Interviewer: The target is UPF0102 protein LBMAG06_06950 from Actinomycetota, possibly a single domain of it, and its sequence is: MTAHERAVVRMARARWAEDLVASTYQRDGYEIIARNWHCREGELDIVAVLQEARVKTIVVVEVRARASNYFGSALESVTPAKQKKLRSAAKKFLAKQSINYSAVRFDVASVMGVKIEIVRDAF
The starting binder is a nanobody with this sequence: QVQLQESGGGLVQSGGSLRLSCAASRNISEFFPLGWYRQAPGNQRELVASIFVGDPPSYVDSVKGRFTISRDIAENTVYLQMNSLNPEDTAVYYCKGHILIDGDFKNYWGKGTQVTVSS

The predicted pose of the binder on its target:
Amino acid sequence: MTAHERAVVRMARARWAEDLVASTYQRDGYEIIARNWHCREGELDIVAVLQEARVKTIVVVEVRARASNYFGSALESVTPAKQKKLRSAAKKFLAKQSINYSAVRFDVASVMGVKIEIVRDAF
Amino acid sequence: QVQLQESGGGLVQSGGSLRLSCAASRNISEFFPLGWYRQAPGNQRELVASIFVGDPPSYVDSVKGRFTISRDIAENTVYLQMNSLNPEDTAVYYCKGHILIDGDFKNYWGKGTQVTVSS
Repeated sequence: MTAHERAVVRMARARWAEDLVASTYQRDGYEIIARNWHCREGELDIVAVLQEARVKTIVVVEVRARASNYFGSALESVTPAKQKKLRSAAKKFLAKQSINYSAVRFDVASVMGVKIEIVRDAF
Repeated sequence: QVQLQESGGGLVQSGGSLRLSCAASRNISEFFPLGWYRQAPGNQRELVASIFVGDPPSYVDSVKGRFTISRDIAENTVYLQMNSLNPEDTAVYYCKGHILIDGDFKNYWGKGTQVTVSS
């Protein structure tokens, strides 16, 4: 497999993983309000909303796509520097929204094949 | 035009077997990945099995050991062999693929094929 073919496979795996995670959150009662949102500060893979009675939680989901031979945990793959970028991008995203919310939560989802590992409130 | 077309569904008694086929209008080696989904009445579509280049096939726990995904490049077809079927497997089964066309990754679904497992 050439370097170009490996890059295409990585991109395809990332898109597959993102679609799978978004569908999982929707089945769990979340509303997806943004995907692949970019700003100067960083990027957000999925932004979802969960309404529980009077509590509205904004959930930013970082999606990590893994090949079948990966052995690291989902949380370990999101460095402190990446966490800071995600927080900054989320702040900018929410500043542009007309949404009242009670909390912001950051989740990490790791996808390997059909398996999803979600660490809720990961950082 | 990219098309995926499923076949092989039907009615089968519990404990029986079926083989689903997904024929592609493009070379199946162009898809990253190819997968099977199912949708029972009143439910959302759920992923059942996937085959990704460079990885072994992957299955959800409820079908492991009973279902086998495979592909035949010469026949341009992806298969789902379903053994030891039970009524909980009743659903419309869909083939889905991701393909790179003109620099964009695009998703394609088949039309679906009904599988009904009687007790």
The structures and binding effects discussed here are all computed predictions; none has been measured. The first candidate puts aspartate in place of Phe52. How does it compare with the starting design?

Designer: It is inferior by the score, so the starting design stays the reference. Residue 52, counting sequentially along the chain, lies in CDR2. There the binder's Phe52 packs against the target's Val9, Ala12 and Arg13. With aspartate, the model no longer settles on a placement that can be trusted. A likely reason is that a small, charged side chain is a poor partner for nonpolar Val9 and Ala12, even with Arg13 close by.

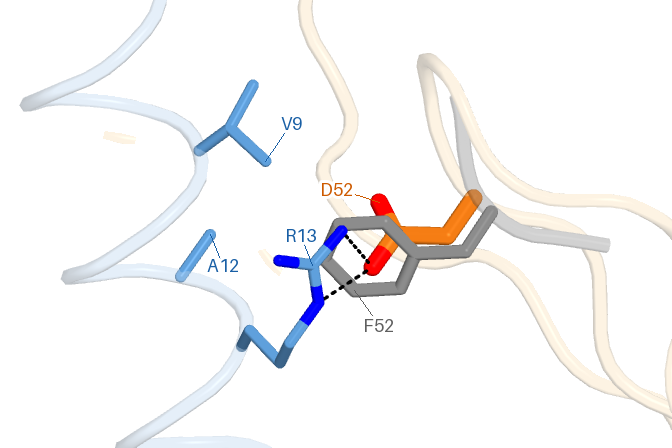
Aspartate in place of Phe52, with the old side chain in gray, the new one in orange and the target's Val9, Ala12 and Arg13 in blue. These views use one predicted model apiece and draw its polar contacts as dashes; some don't hold up in repeat predictions, and the text doesn't count them.

Interviewer: The next candidate moves to CDR3, with phenylalanine in place of His98. What happens?

Designer: This one is superior by the score and becomes the best design so far. His98 packs on the target's Trp16 and hydrogen-bonds to its Asp19. Phe98 gives up that hydrogen bond but lies against Arg15, Trp16 and Asp19. Elsewhere, the binder's Phe31 gains contact with Glu5 and Pro33 with Ala12, while Phe32 loses Ala12. The broader aromatic contact probably outweighs the lost hydrogen bond.

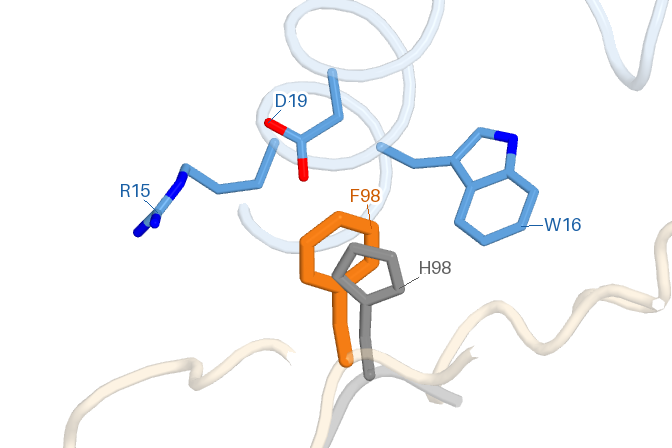
Phenylalanine in place of His98, shown with the target's Arg15, Trp16 and Asp19.

Interviewer: With Phe98 kept, a candidate places phenylalanine in place of Leu34, in CDR1. Does the larger ring change anything?

Designer: Hardly: it scores level with the best design so far, which is kept. Both Leu34 and Phe34 only graze the target's Trp16, which fits the flat result. The one other change is that the binder's Asp55 loses a hydrogen bond to the target's Ser68.

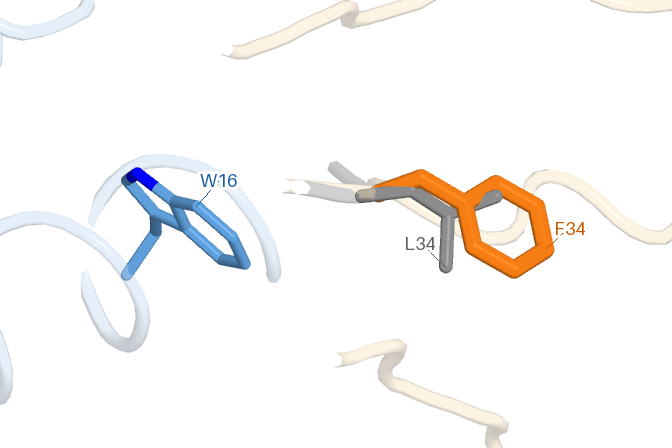
Phenylalanine in place of Leu34, near the target's Trp16.

Interviewer: Back in CDR2, the substitution is glycine in place of Ser50. How does that fare?

Designer: It is inferior by the score and is not carried forward. Ser50 packs on the target's Trp16; Gly50 has no side chain to do so and only brushes Val114. Neighbors rearrange as well. The binder's Phe32 picks up Val9 and Ala12, and Phe52 gains Gly113 but loses Arg13, while Phe31 lets go of Glu5. The lost contact with Trp16 may explain the drop, since the new contacts evidently don't make up for it.

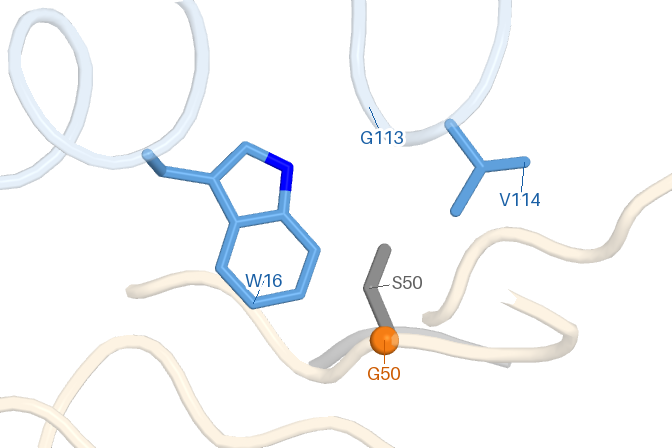
Glycine in place of Ser50, with the target's Trp16, Gly113 and Val114.

Interviewer: Glycine also appears in CDR1, this time in place of Phe32. Is the aromatic ring missed?

Designer: Not noticeably. The candidate is on a par with the best design so far, which stays in place. In that design, Phe32 makes only marginal contact with the target's Val8, and Gly32 makes no lasting contact at all. With so little to lose, an even score is unsurprising.

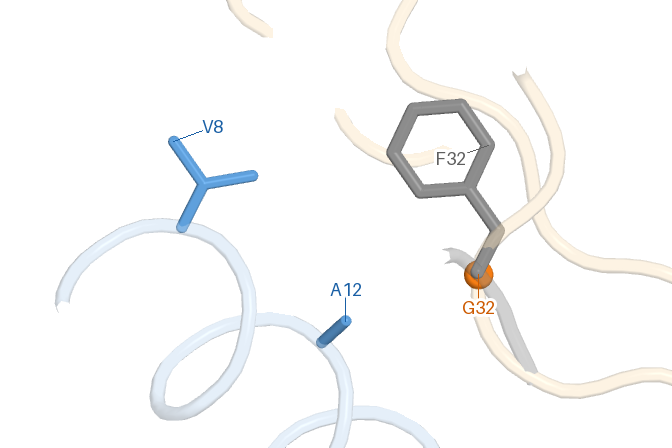
Glycine in place of Phe32, near the target's Val8 and Ala12.

Interviewer: Then comes tyrosine in place of Asp55, in CDR2. What does the model make of it?

Designer: It is inferior by the score, and Asp55 is retained. Asp55 forms a salt bridge with the target's Arg13 and hydrogen bonds with Ser68, to both its side chain and its backbone. For the tyrosine version, the model finds no binding arrangement it can commit to. Tyrosine carries no negative charge to pair with Arg13, which is probably part of the problem.

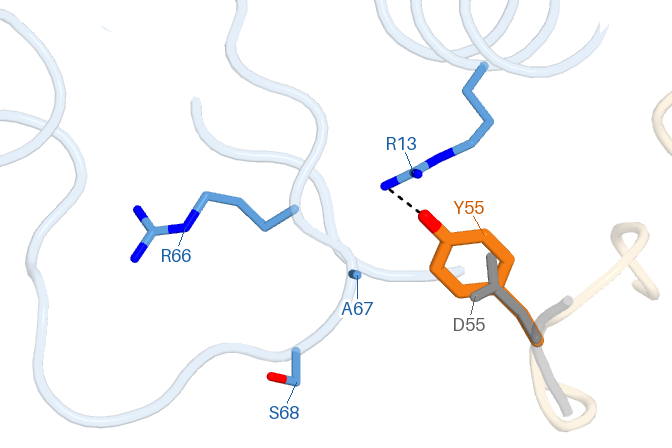
Tyrosine in place of Asp55, around the target's Arg13, Arg66, Ala67 and Ser68.

Interviewer: Farther along, at the end of CDR2, a candidate has arginine in place of Ser58. How does it rank?

Designer: Far inferior by the score, so Ser58 remains. This serine packs on the target's Gly113 and Val114, and its side chain hydrogen-bonds to the backbone of Val114. Once arginine is there, the predicted complex loses its definition. A long, charged side chain may simply be too big for a place where a small one sits closely.

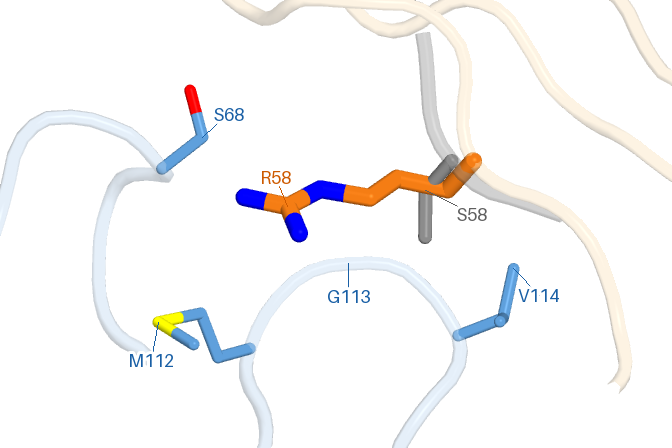
Arginine in place of Ser58, by the target's Ser68, Met112, Gly113 and Val114.

Interviewer: The next substitution trims CDR1: alanine in place of Pro33. Does the smaller residue help or hurt?

Designer: It is far superior by the score and becomes the best design so far. Pro33 packs on the target's Ala12 and Trp16, whereas Ala33 keeps only Trp16. Around it, the binder's Phe32 gains Val9 and Ala12, and Phe98 gains Ala12. There are losses too: Phe31 leaves Glu5, Leu47 leaves Trp16, and Asp55 drops its hydrogen bond to Ser68. Perhaps the smaller side chain lets the two phenylalanines settle closer to Ala12, though the contacts alone don't account for so large a gain.

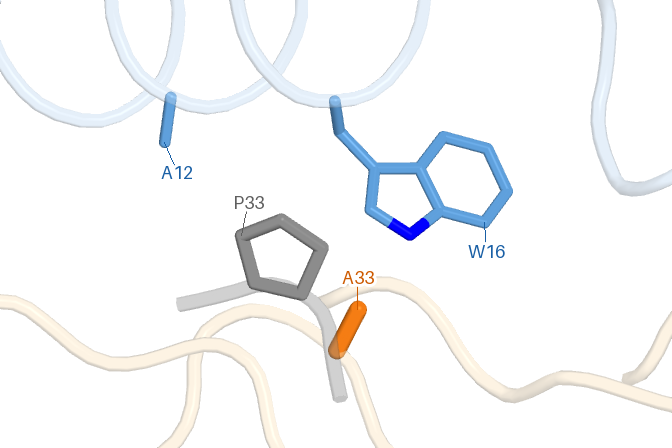
Alanine in place of Pro33, beside the target's Ala12 and Trp16.

Interviewer: Now on the Ala33 background, position 58 is revisited with methionine in place of Ser58. Does an uncharged side chain do any better there?

Designer: It is still inferior by the score to the best design so far, which is unchanged. Met58 reaches the target's Leu20, Val114 and Ile116, but the hydrogen bond to the Val114 backbone is gone, as is contact with Gly113. The binder's Gln44, Leu47 and Val53 also lose their contacts with Arg27, Val114 and Val9, respectively. The added greasy contact seems not to repay what the bulkier side chain displaces.

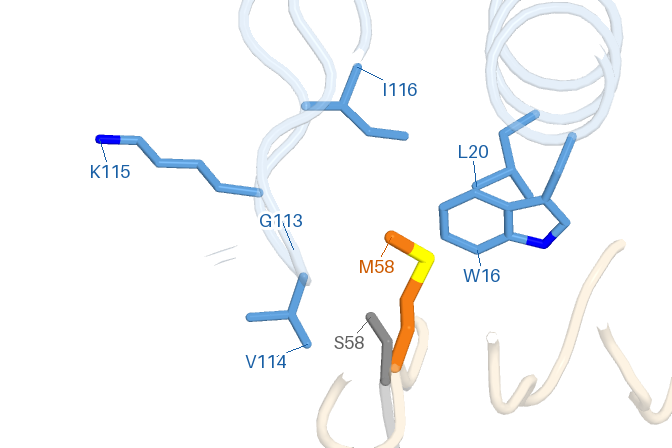
Methionine in place of Ser58, with the old binder laid onto the new pose and the target's Trp16, Leu20, Gly113, Val114, Lys115 and Ile116 drawn.

Interviewer: The same position gets an aromatic in the following candidate: tyrosine in place of Ser58. And this time?

Designer: Inferior by the score once more, and Ser58 stays. Tyr58 still packs on Val114 but loses Gly113 and the backbone hydrogen bond. Nearby, the binder's Leu47 loses Leu20, Val60 loses Val114, and Asp61 loses a salt bridge with the target's Lys115. As with arginine and methionine, size is the likeliest common problem.

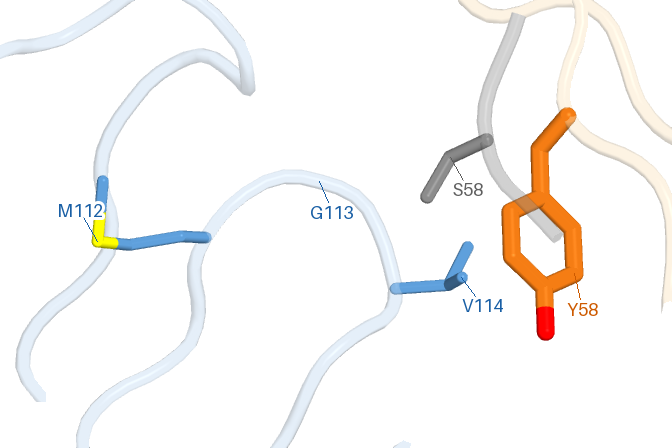
Tyrosine in place of Ser58, near the target's Met112, Gly113 and Val114.

Interviewer: A milder substitution follows in CDR1, valine in place of Ile28. Does it register?

Designer: No, the score is essentially unchanged, and the best design so far keeps Ile28. Neither side chain makes steady contact with the target, and the two are chemically alike, so there is little reason to expect a difference.

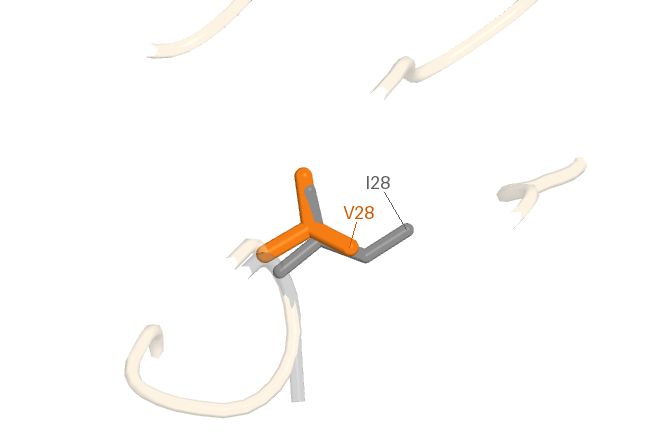
Valine in place of Ile28, with no target residue close enough to be drawn.

Interviewer: Position 52 returns with methionine in place of Phe52. Can a flexible nonpolar side chain stand in for the ring?

Designer: Not according to the prediction: it is inferior by the score, and Phe52 is kept. In the best design so far, Phe52 packs on the target's Ala12, Arg13 and Trp16. Met52 holds on to Arg13 and Trp16 but loses Ala12. Being nonpolar is apparently not enough here; the flat aromatic ring seems to matter as well.

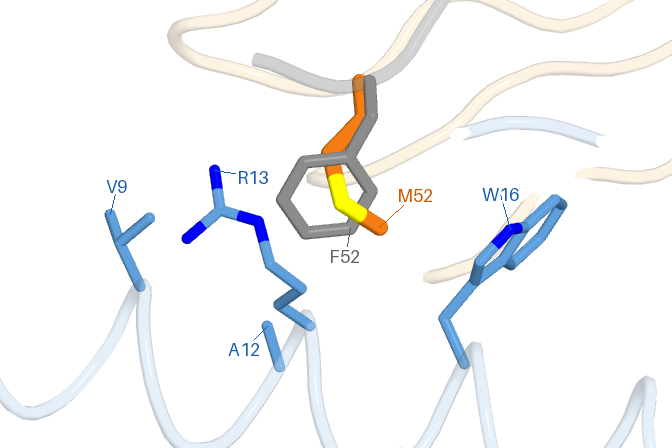
Methionine in place of Phe52, with the target's Val9, Ala12, Arg13 and Trp16.

Interviewer: What about phenylalanine in place of Asp55?

Designer: It is far inferior by the score, and Asp55 stays. The aspartate's salt bridge with the target's Arg13 disappears. Phe55 packs on Arg13 and Met112 instead, and the binder's Pro56 loses its contact with Ser68. As with tyrosine here, an aromatic ring cannot replace the negative charge facing Arg13, which probably drives the loss.

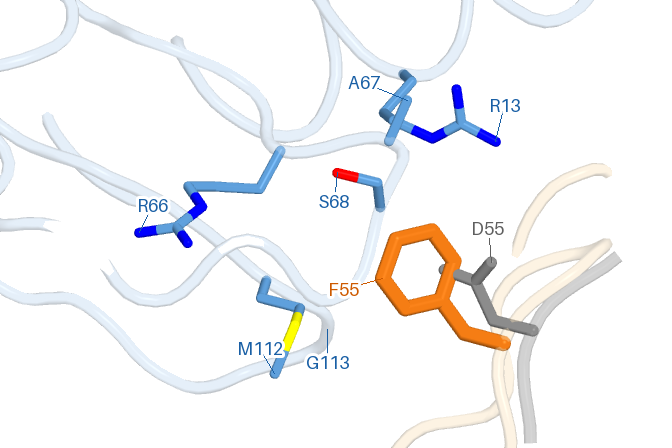
Phenylalanine in place of Asp55, among the target's Arg13, Arg66, Ala67, Ser68, Met112 and Gly113.

Interviewer: Phenylalanine in place of Leu34 comes up again, now with Ala33 next to it. Is the result any different?

Designer: Yes, it is now superior by the score, and Phe34 is carried forward in the best design so far. Leu34 has no steady contact with the target in this background, and Phe34 only skims Trp16. The binder's Lys96 also comes to pack on Trp16. These contacts are too slight to explain the gain. The neighboring alanine may matter, but nothing here isolates its effect.

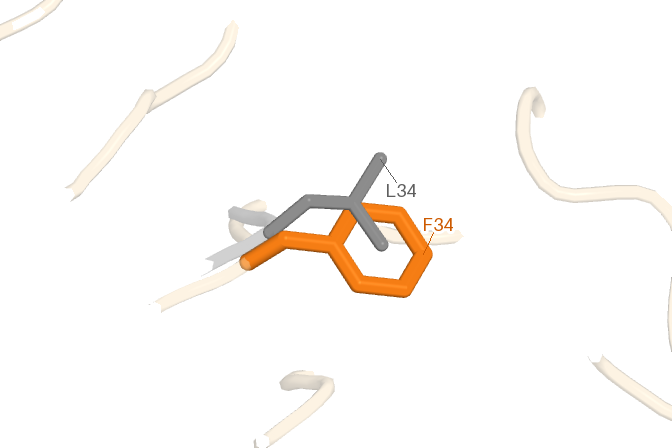
Phenylalanine in place of Leu34 beside Ala33, with no target residue close enough to be drawn.

Interviewer: One more candidate puts tyrosine in place of Phe98, adding a hydroxyl to the ring. Where does it land?

Designer: It is inferior by the score, so Phe98 stays. Tyr98 keeps the packing on the target's Ala12, Arg15 and Trp16, and its side chain even adds hydrogen bonds to the backbones of Ala12 and Trp16. The contacts therefore don't explain the drop. One possibility is the cost of burying a polar hydroxyl in a largely nonpolar contact.

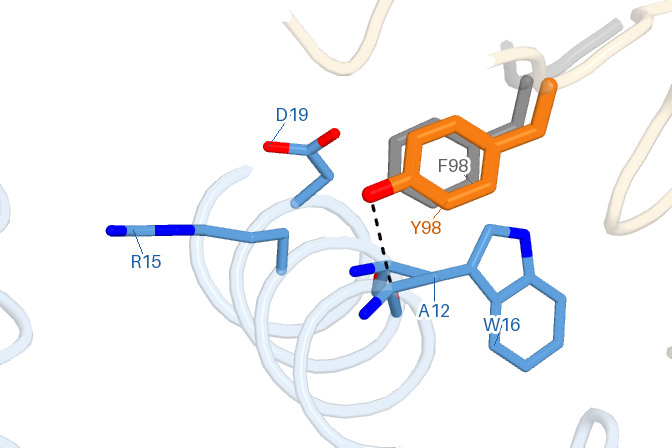
Tyrosine in place of Phe98, with the target's Ala12, Arg15, Trp16 and Asp19.

Interviewer: Which design finishes as the overall best?

Designer: The one combining Phe98, Ala33 and Phe34, which is far superior to the starting design by the score and has a confidently predicted interface. Its sequence is: QVQLQESGGGLVQSGGSLRLSCAASRNISEFFAFGWYRQAPGNQRELVASIFVGDPPSYVDSVKGRFTISRDIAENTVYLQMNSLNPEDTAVYYCKGFILIDGDFKNYWGKGTQVTVSS

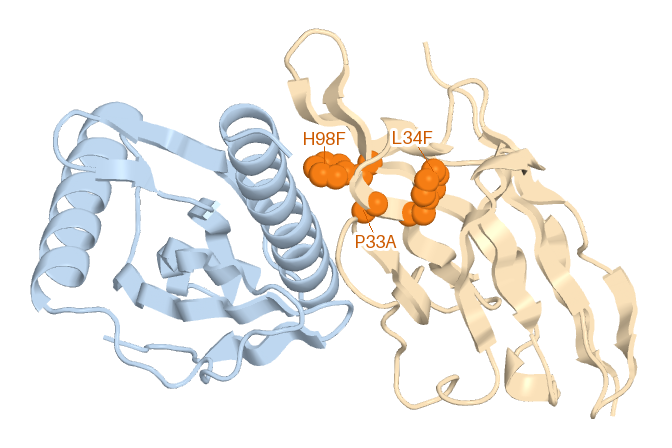
The whole final complex, with the target in pale blue, the binder in pale orange and the side chains that differ from the start as orange spheres.

Interviewer: What, then, does this target want from a binder?

Designer: The predictions favor aromatic side chains over the helical patch around Ala12 and Trp16. At position 52, phenylalanine outscores both aspartate and methionine. At position 98, it outscores histidine and tyrosine, so extra hydrogen bonds there are no guarantee of improvement.

Position 55 calls for a negative charge facing Arg13; both aromatic replacements lose ground. Position 58 calls for a small, polar residue: serine fits against Gly113 and bonds to the Val114 backbone, while arginine, methionine and tyrosine all fall short. Serine is also preferred to glycine at position 50, where it touches Trp16.

In CDR1, alanine is strongly favored over proline at position 33, for reasons the contacts only partly show. Phenylalanine at position 34 helps only in the later background, so its value may depend on its surroundings. Position 32 tolerates glycine when its phenylalanine barely touches the target, but that was not retested after Phe32 gained contacts. Position 28 appears to matter little, at least between isoleucine and valine.

What to avoid, then, is bulk at position 58, loss of the negative charge at position 55, and polar or charged replacements for the phenylalanines at positions 52 and 98.